The target was pyridoxamine 5'-phosphate oxidase, an enzyme of vitamin B6 metabolism. The binding site brought together a proline-rich loop near its N terminus and a pair of strands near its C terminus, along with the loops around them.

The target sequence was: MTMATWLRSLPSLTGTPPTPDAEPLPDQPEELFERWIRQAVDAGVAEAHGATLSTVDAHGVPDARTLILKDLGPDGWAFAGPRASAKAAQLAAHPAAALTFWWPAVLRSVRVRGRVVEASAEESAADLAARSAAARDGIGPGEWVLWRLVADRVEFWQGSPDRRHLRTIYRRTDDGWQLTDPESETR

The starting design, a 91-residue minibinder, was: HRRRRRRDDDDRRRIARRIRRLAFRLQNAINRRRRRLRRRLREIENGGGGGGSSEEEAKRIRKELKILNKIRNSSLMKLLFRLYFTLLQSQ

In silico complex, binder last:
Amino acid sequence: MTMATWLRSLPSLTGTPPTPDAEPLPDQPEELFERWIRQAVDAGVAEAHGATLSTVDAHGVPDARTLILKDLGPDGWAFAGPRASAKAAQLAAHPAAALTFWWPAVLRSVRVRGRVVEASAEESAADLAARSAAARDGIGPGEWVLWRLVADRVEFWQGSPDRRHLRTIYRRTDDGWQLTDPESETR
Amino acid sequence: HRRRRRRDDDDRRRIARRIRRLAFRLQNAINRRRRRLRRRLREIENGGGGGGSSEEEAKRIRKELKILNKIRNSSLMKLLFRLYFTLLQSQ
């Protein structure tokens, strides 16, 4: 059996879409994200706050790693890590990133794109202090960083067993958000 | 038999996509107007030279924002989304 044949033999689209919410979509993508991650947790998705952070280096080459979402609010999607890390160097050179969430049990994915800002030294220290003693060990002052992704585009993907998947895209405007129909965007 | 079901599914999807586009356009239009009005209200409040005509404009803006909020949360808006989801699920 070839690798290709074996990969095609693995089951796909095995999750169960949640019952759709018949209410109008929220004005803010953060509200829809909170609704979706809570539904993922309720459906038993392990580590639903786990995400892939995608960055680019100084030469425009993409890089990625798995981490966890630390906070979500009006200031954006928060994540953290060592100042002496590849992502820290890459964000310092090119402060743009994406976060991707995959919740297979509910056939959902979320993609968050935007500019990244470093949080205050106080916020970074607070995040470090909230970690377990083992996770704090060996990390000195200023060696831990909290970042916030200030999104300009958030895509909510709902899979379907019949492969007719739905995309809901929020695009940031000057002082709000606009919903985008994927067909009109891709002409 | 199977081809007839596929055609009916395609037609239902086409209708659902049109209702979705209508719902998005309506929500976007309401929110564009709300944003323009909020921006103008901030300009009046931050302008520092508020006269009687500026206060009357701010009062009219607040009244229009209340109306737009009612439309945004109306039973008509909820019906559009419910119809979209119902057509999506009718398989």

The binder's arginine-rich first helix lay along the target's strands, from R164 to D175, and also reached the target's D27. Its second helix contributed R72, and its third lay against the target's loop from P20 to L25. Each variant was made from the parent sequence, meaning the best design up to that point, and compared with it. All structures and changes in binding described here were computed, and none was measured.

The R20F variant's predicted binding to the target fell far short of the parent sequence's. In the first helix, R20 had made a hydrogen bond to the backbone of the target's R167. With phenylalanine there, the binder could not be placed reliably, so no new contacts could be read. A phenyl ring cannot donate that bond, which may explain the loss.

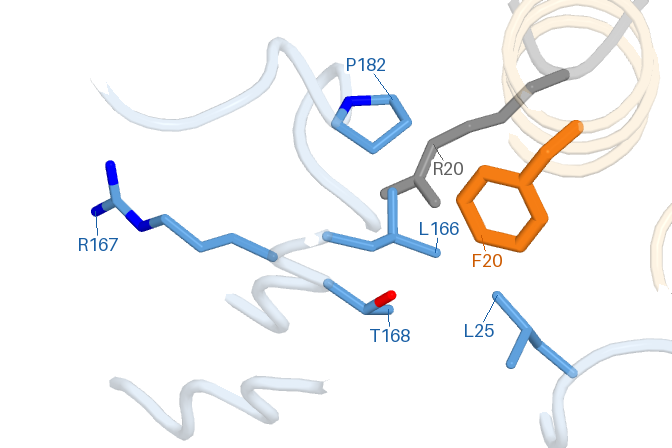
R20F is shown near the target's L166, R167 and T168, with the old side chain in gray, the new one in orange and target residues in blue. Only one of the repeated predictions is pictured each time, with dashes for its possible hydrogen bonds; the text counts only contacts that most of the models share.

The M77F variant looked like neither a better nor a worse binder than the parent sequence in the prediction. M77, in the third helix, had only grazed the target's P24, and phenylalanine rested against it more fully. Aromatic rings often pair well with proline, but this added contact brought no evident benefit, and methionine was kept.

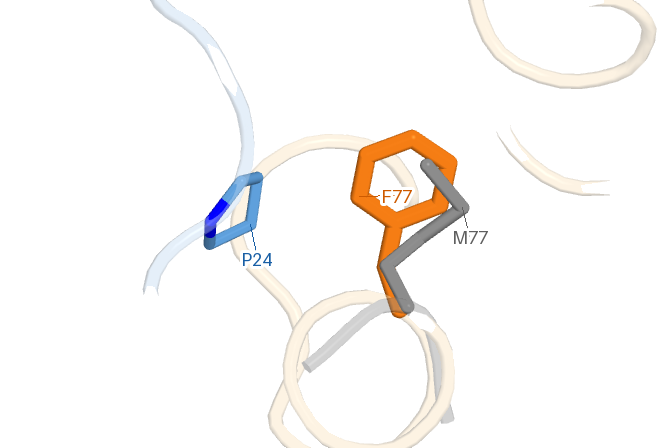
M77F is shown beside the target's P24.

Q27L weakened predicted binding. The binder's Q27, in the first helix, had hydrogen bonded to the backbone of the target's L25 while leaning on its L179. Leucine kept the L179 contact but had no polar group for the backbone. Elsewhere, the binder's R21 lost its salt bridge to the target's D181, and its N28 lost contact with the target's Q178. Nonpolar contact alone appeared insufficient at this position.

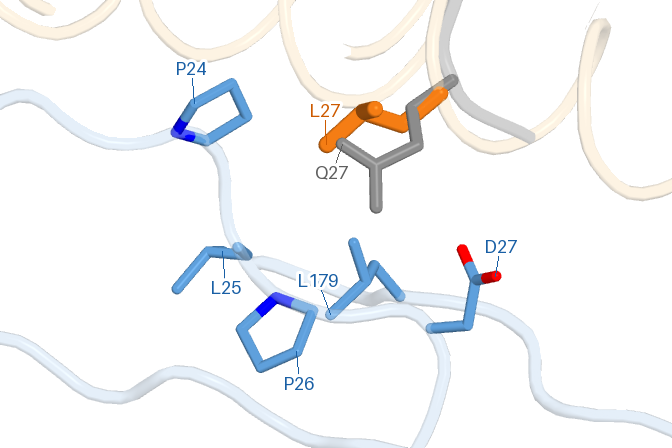
Q27L is shown with the target's L25, D27 and L179.

Under R34L, the interface with the target was predicted to become weaker. R34, farther along the first helix, had formed a salt bridge with the target's D27, and the leucine variant gave no trustworthy model of the complex. The likely cost was the removal of a positive partner for that aspartate.

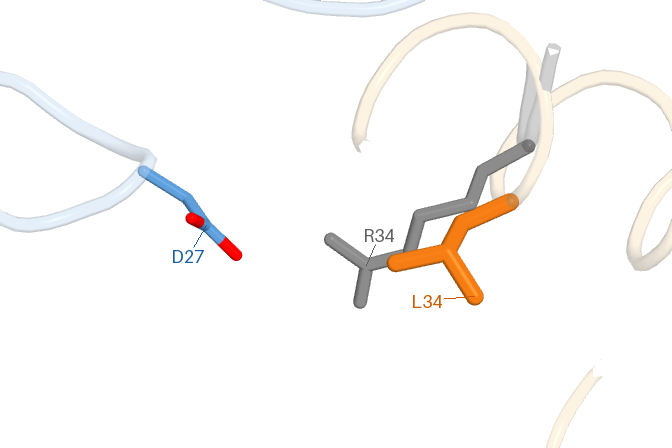
R34L is shown beside the target's D27.

With Q27N, the modelled association of the binder with the target seemed to deteriorate sharply. Asparagine retained the amide of glutamine on a side chain one carbon shorter, yet the binder's placement became too uncertain to interpret. Together with the leucine result, this suggested that the position needed both a polar tip and enough length to carry it past the target's L179 to the L25 backbone.

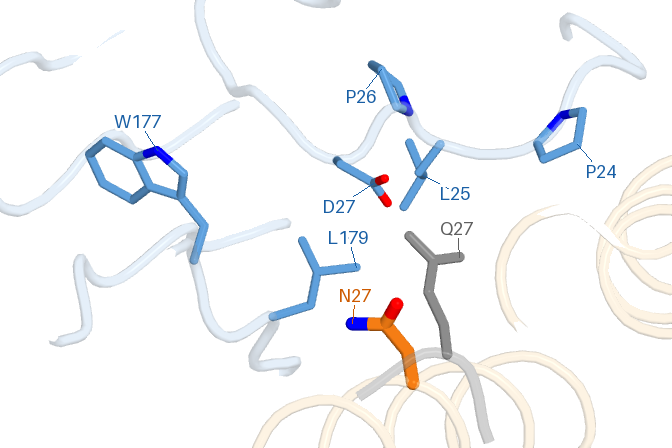
Q27N is shown with the target's L25, D27, W177 and L179.

Against the target, the F24L variant was predicted to perform worse than the parent sequence. F24, in the first helix, had lain across the target's L25, L179 and T180, bridging its loop and strand, whereas leucine reached only L179. The binder's R20 also lost its backbone hydrogen bond, R21 its salt bridge to the target's D181, and F81 its contact with the target's L25. New contacts from the binder's R17 and F85 to the target's L166 and T19, respectively, did not compensate. Leucine was probably too short to span the patch.

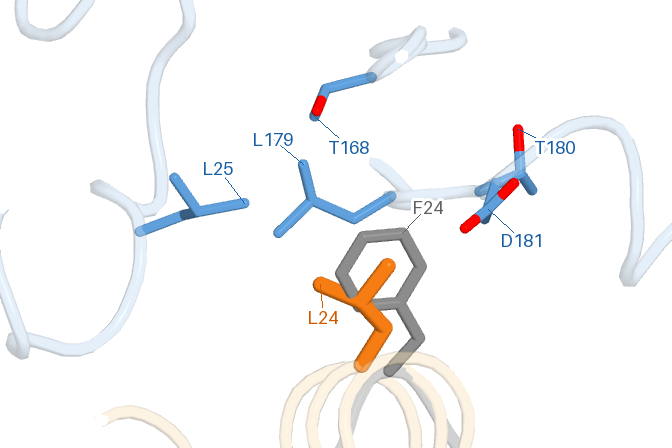
F24L is shown among the target's L25, T168, L179, T180 and D181.

The R82L variant's computed binding paralleled that of the parent sequence. R82, in the third helix, had rested against the target's A22 without forming a salt bridge, and leucine made the same contact. The arginine's charge seemed to matter little beside this small nonpolar residue.

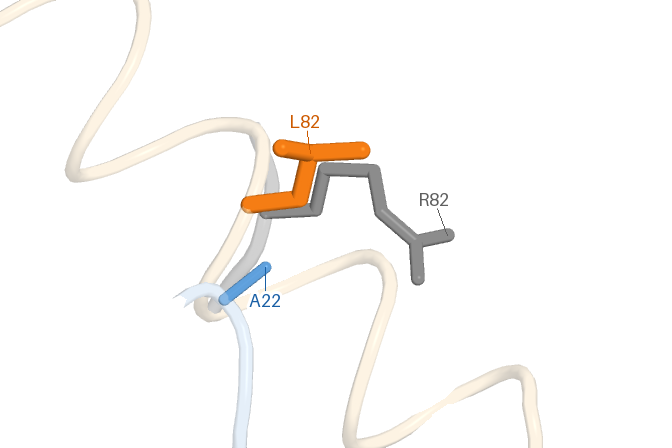
R82L is shown beside the target's A22.

The R82I variant looked, in the model, about as good a binder as the parent sequence. The branched isoleucine also met the target's A22. In the first helix, the salt bridge to the target's D181 passed from R21 to R20, R21 touched the target's S184, and R39 lost its salt bridge to the target's D175. These shifts had no apparent net effect.

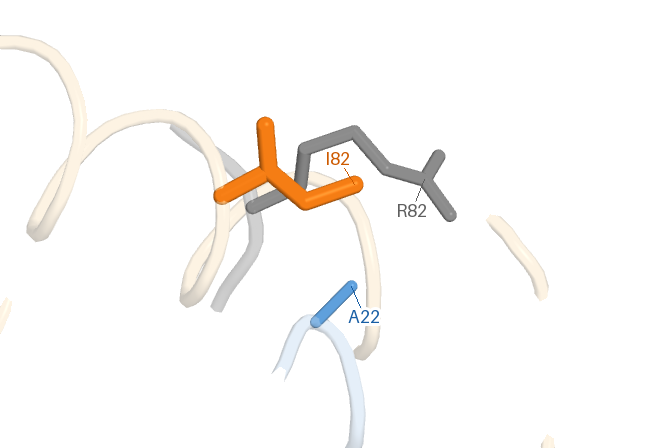
R82I is shown next to the target's A22.

R82A had essentially no effect on predicted binding. Even alanine kept the contact with the target's A22, while the binder's R20 gained a salt bridge to the target's D181 and its F85 lost contact with the target's D21. The results at position 82 implied that little beyond the base of the side chain was needed. None offered an advantage, so arginine stayed.

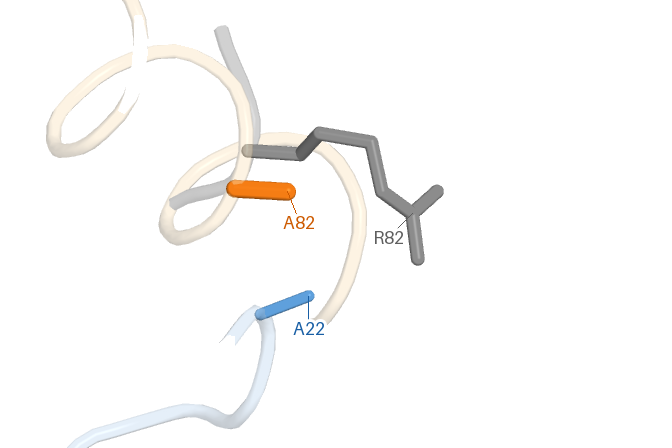
R82A is shown with the target's A22.

Under R72K, the modelled interface became weaker. From the second helix, R72 had formed both a salt bridge with the target's D27 and a hydrogen bond to its L25 backbone. Lysine preserved only the salt bridge. New contacts elsewhere, from the binder's D9 to the target's R164 and from its R35 to the target's G176, did not make up the difference. Arginine's broad guanidinium group can serve separate acceptors at once, which was probably its advantage over lysine's compact amine.

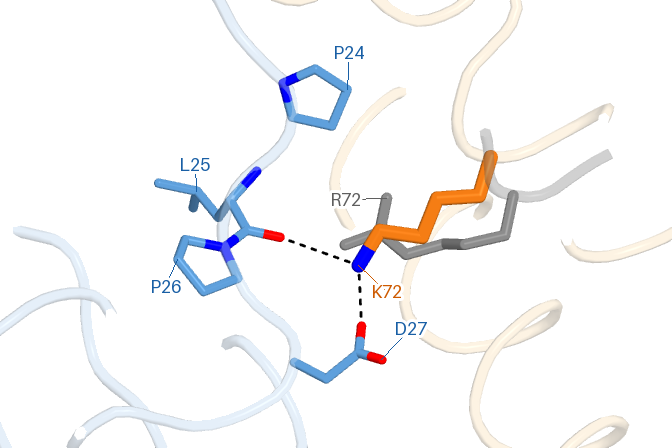
R72K is shown along the target's loop at P24, L25, P26 and D27.

With R20Q, F81M and F85T together, the predicted association seemed to deteriorate greatly. The replacements removed the arginine that bonded to the target's R167 backbone and two aromatic rings of the third helix. F81 had covered the target's E23, P24 and L25, and F85 its P20 and D21. No dependable arrangement of the complex emerged, and the loss could not be assigned to any single replacement.

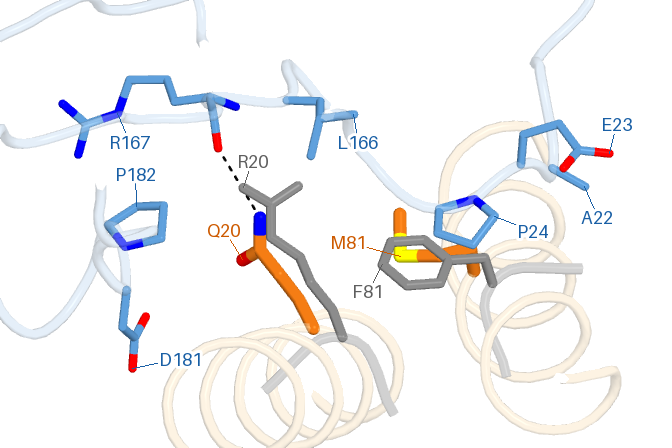
F81M and R20Q are shown with the target's E23, P24, L166, R167 and D181.

Against the target, the R21Q variant was expected to perform on par with the parent sequence. R21, in the first helix, had formed salt bridges with the target's D181 and E183. Glutamine lay against D181 and hydrogen bonded to it instead. A neutral polar contact apparently sufficed here, perhaps because exposed salt bridges compete with water. The parent sequence was unchanged.

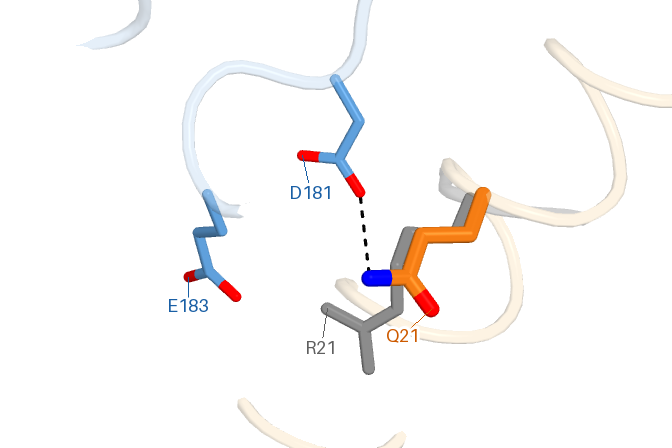
R21Q is shown with the target's D181 and E183.

The R13F variant's predicted binding outperformed that of the parent sequence. R13, early in the first helix, had pressed against the target's R164, bringing positive charges close together. Phenylalanine kept the contact with R164 and added one with the target's L166. Relief of the repulsion and the extra nonpolar contact could both have helped. R13F was carried forward into the new parent sequence.

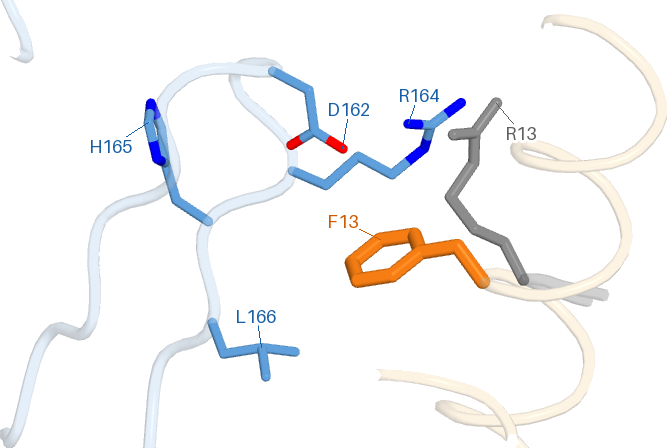
R13F is shown with the target's D162, R164, H165 and L166.

The F24M variant looked no better and no worse as a predicted binder than this parent sequence. In the updated model, the binder's F24 touched the target's L25, T168, L179, T180 and D181, and methionine reached all of these except T168. Set beside the leucine result, this suggested that reach across the patch mattered more than an aromatic ring. Phenylalanine was retained.

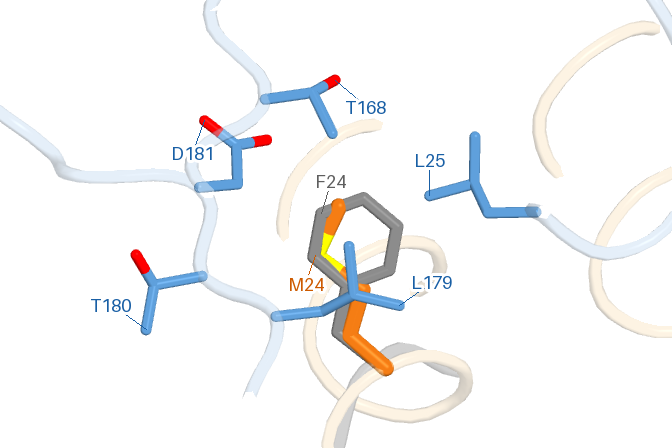
F24M is shown among the target's L25, T168, L179, T180 and D181.

F81Y improved predicted binding. In the parent sequence's model, F81 of the third helix lay on the target's E23 and P24. Tyrosine kept those contacts, extended to the target's L25 and hydrogen bonded to its backbone. The binder's M77 also settled against the target's P24, and its R6 gained a backbone hydrogen bond with the target's R164. The hydroxyl plausibly supplied a partner for the loop backbone while the ring preserved the nonpolar fit. F81Y joined R13F in the parent sequence.

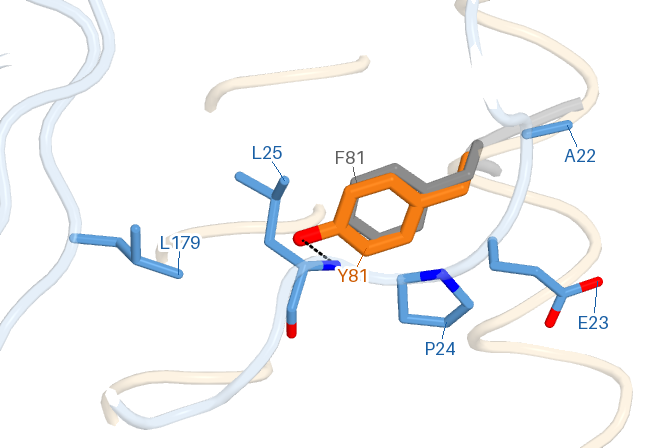
F81Y is shown with the target's E23, P24, L25 and L179.

Under D9A, L79F and F85W together, the interface was predicted to become stronger. Binder position 9, in the first helix, only brushed the target's R164 before and after, and position 79, in the third, had no consistent target contact with either side chain. F85 had touched the target's P20, D21 and A22, while tryptophan gave up D21 and reached L166, joining the loop to the strand. The binder's R6 lost its bond with the target's R164, and its Q27 lost contact with the target's L179. The larger ring was a plausible source of the gain, but no variant tested it alone. All three replacements were carried forward.

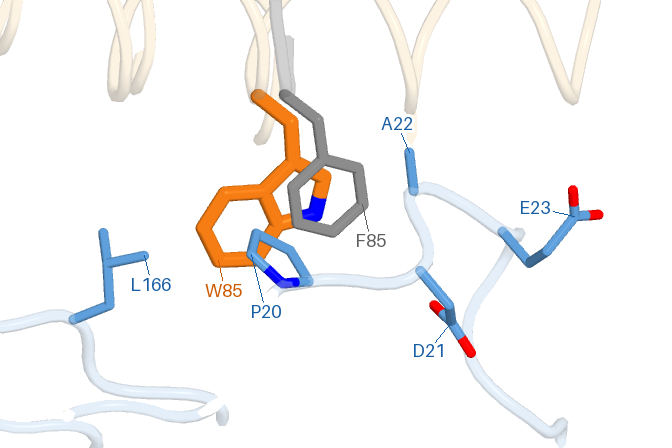
F85W is shown with the target's P20, D21, A22 and L166.

With R20K, the computed association seemed to deteriorate. By this stage, the binder's R20 lay against the target's L166, hydrogen bonded to its R167 backbone and T168, and formed a salt bridge with its D181. Lysine kept the hydrogen bonds but lost the L166 contact and the salt bridge. The binder's R21 also lost a hydrogen bond to the D181 backbone, although its Q27 regained the target's L179. As with R20F, the result pointed to a need for arginine's length and spread of donors, which positive charge alone did not replace.

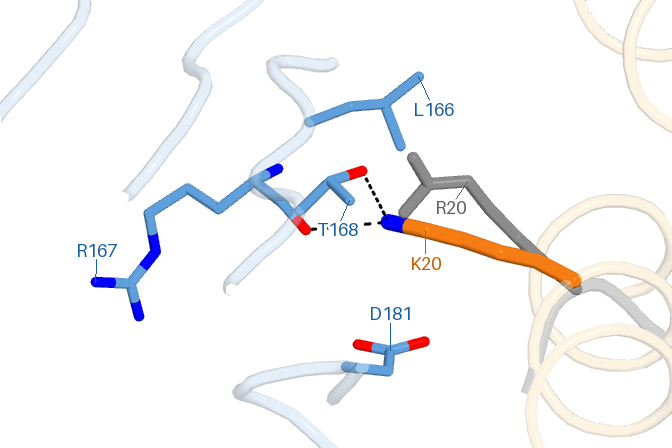
R20K is shown with the target's L166, R167, T168 and D181.

Against the target, the R35A variant performed on par with the parent sequence in the prediction. R35, late in the first helix, had touched the target's D175 and G176 and formed a salt bridge with D175. Alanine kept only a nonpolar contact with D175, and the binder's Q27 again met the target's L179. The salt bridge seemed dispensable, possibly because the binder's R39 also paired with D175. The replacement was not adopted.

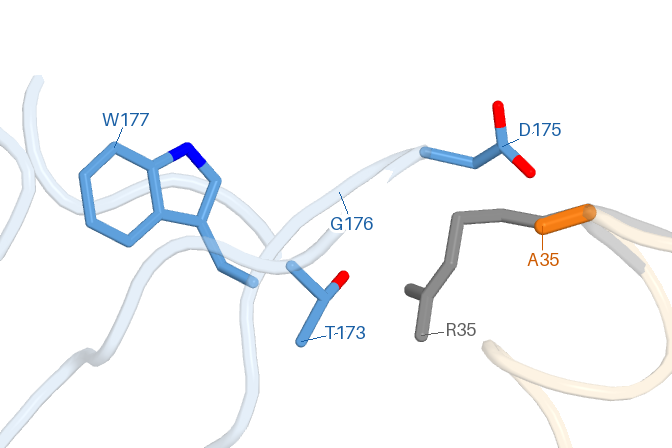
R35A is shown with the target's T173, D175, G176 and W177.

The best design overall carried D9A, R13F, L79F, F81Y and F85W. It was predicted to bind far better than the starting design, and its interface was modelled with confidence.

Its sequence was: HRRRRRRDADDRFRIARRIRRLAFRLQNAINRRRRRLRRRLREIENGGGGGGSSEEEAKRIRKELKILNKIRNSSLMKFLYRLYWTLLQSQ

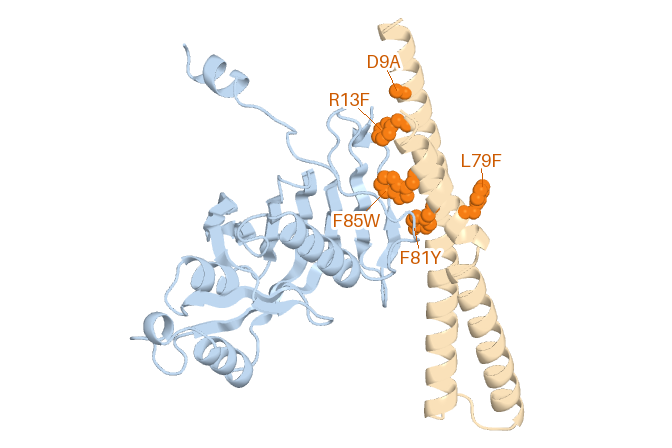
The final complex is shown with the target in pale blue, the binder in pale orange and the side chains that differ from the start as orange spheres.

For this target, the predictions favored a set of long polar side chains around a nonpolar center. They favored arginine at binder position 20, facing the target's R167 backbone, T168 and D181, and at positions 34 and 72, facing its D27. Position 27 did best with glutamine, which, like R72, reached the target's L25 backbone. Between these, position 24 needed phenylalanine or methionine to span the target's L25, L179 and T180.

Aromatic side chains were favored at binder position 13, with phenylalanine against the target's R164 and L166, and at position 81, with tyrosine along its E23 to L25, although the tyrosine's hydrogen bond was not seen in the final model. Tryptophan at position 85, between the target's P20 and L166, was supported only as part of a combined change. Positions 21, 35, 77 and 82 tolerated the replacements tried. The predictions argued against placing arginine at position 13 beside the target's R164, substituting lysine at 20 or 72, shortening the side chain to leucine at 24 or asparagine at 27, and putting nonpolar residues at 20, 27 or 34.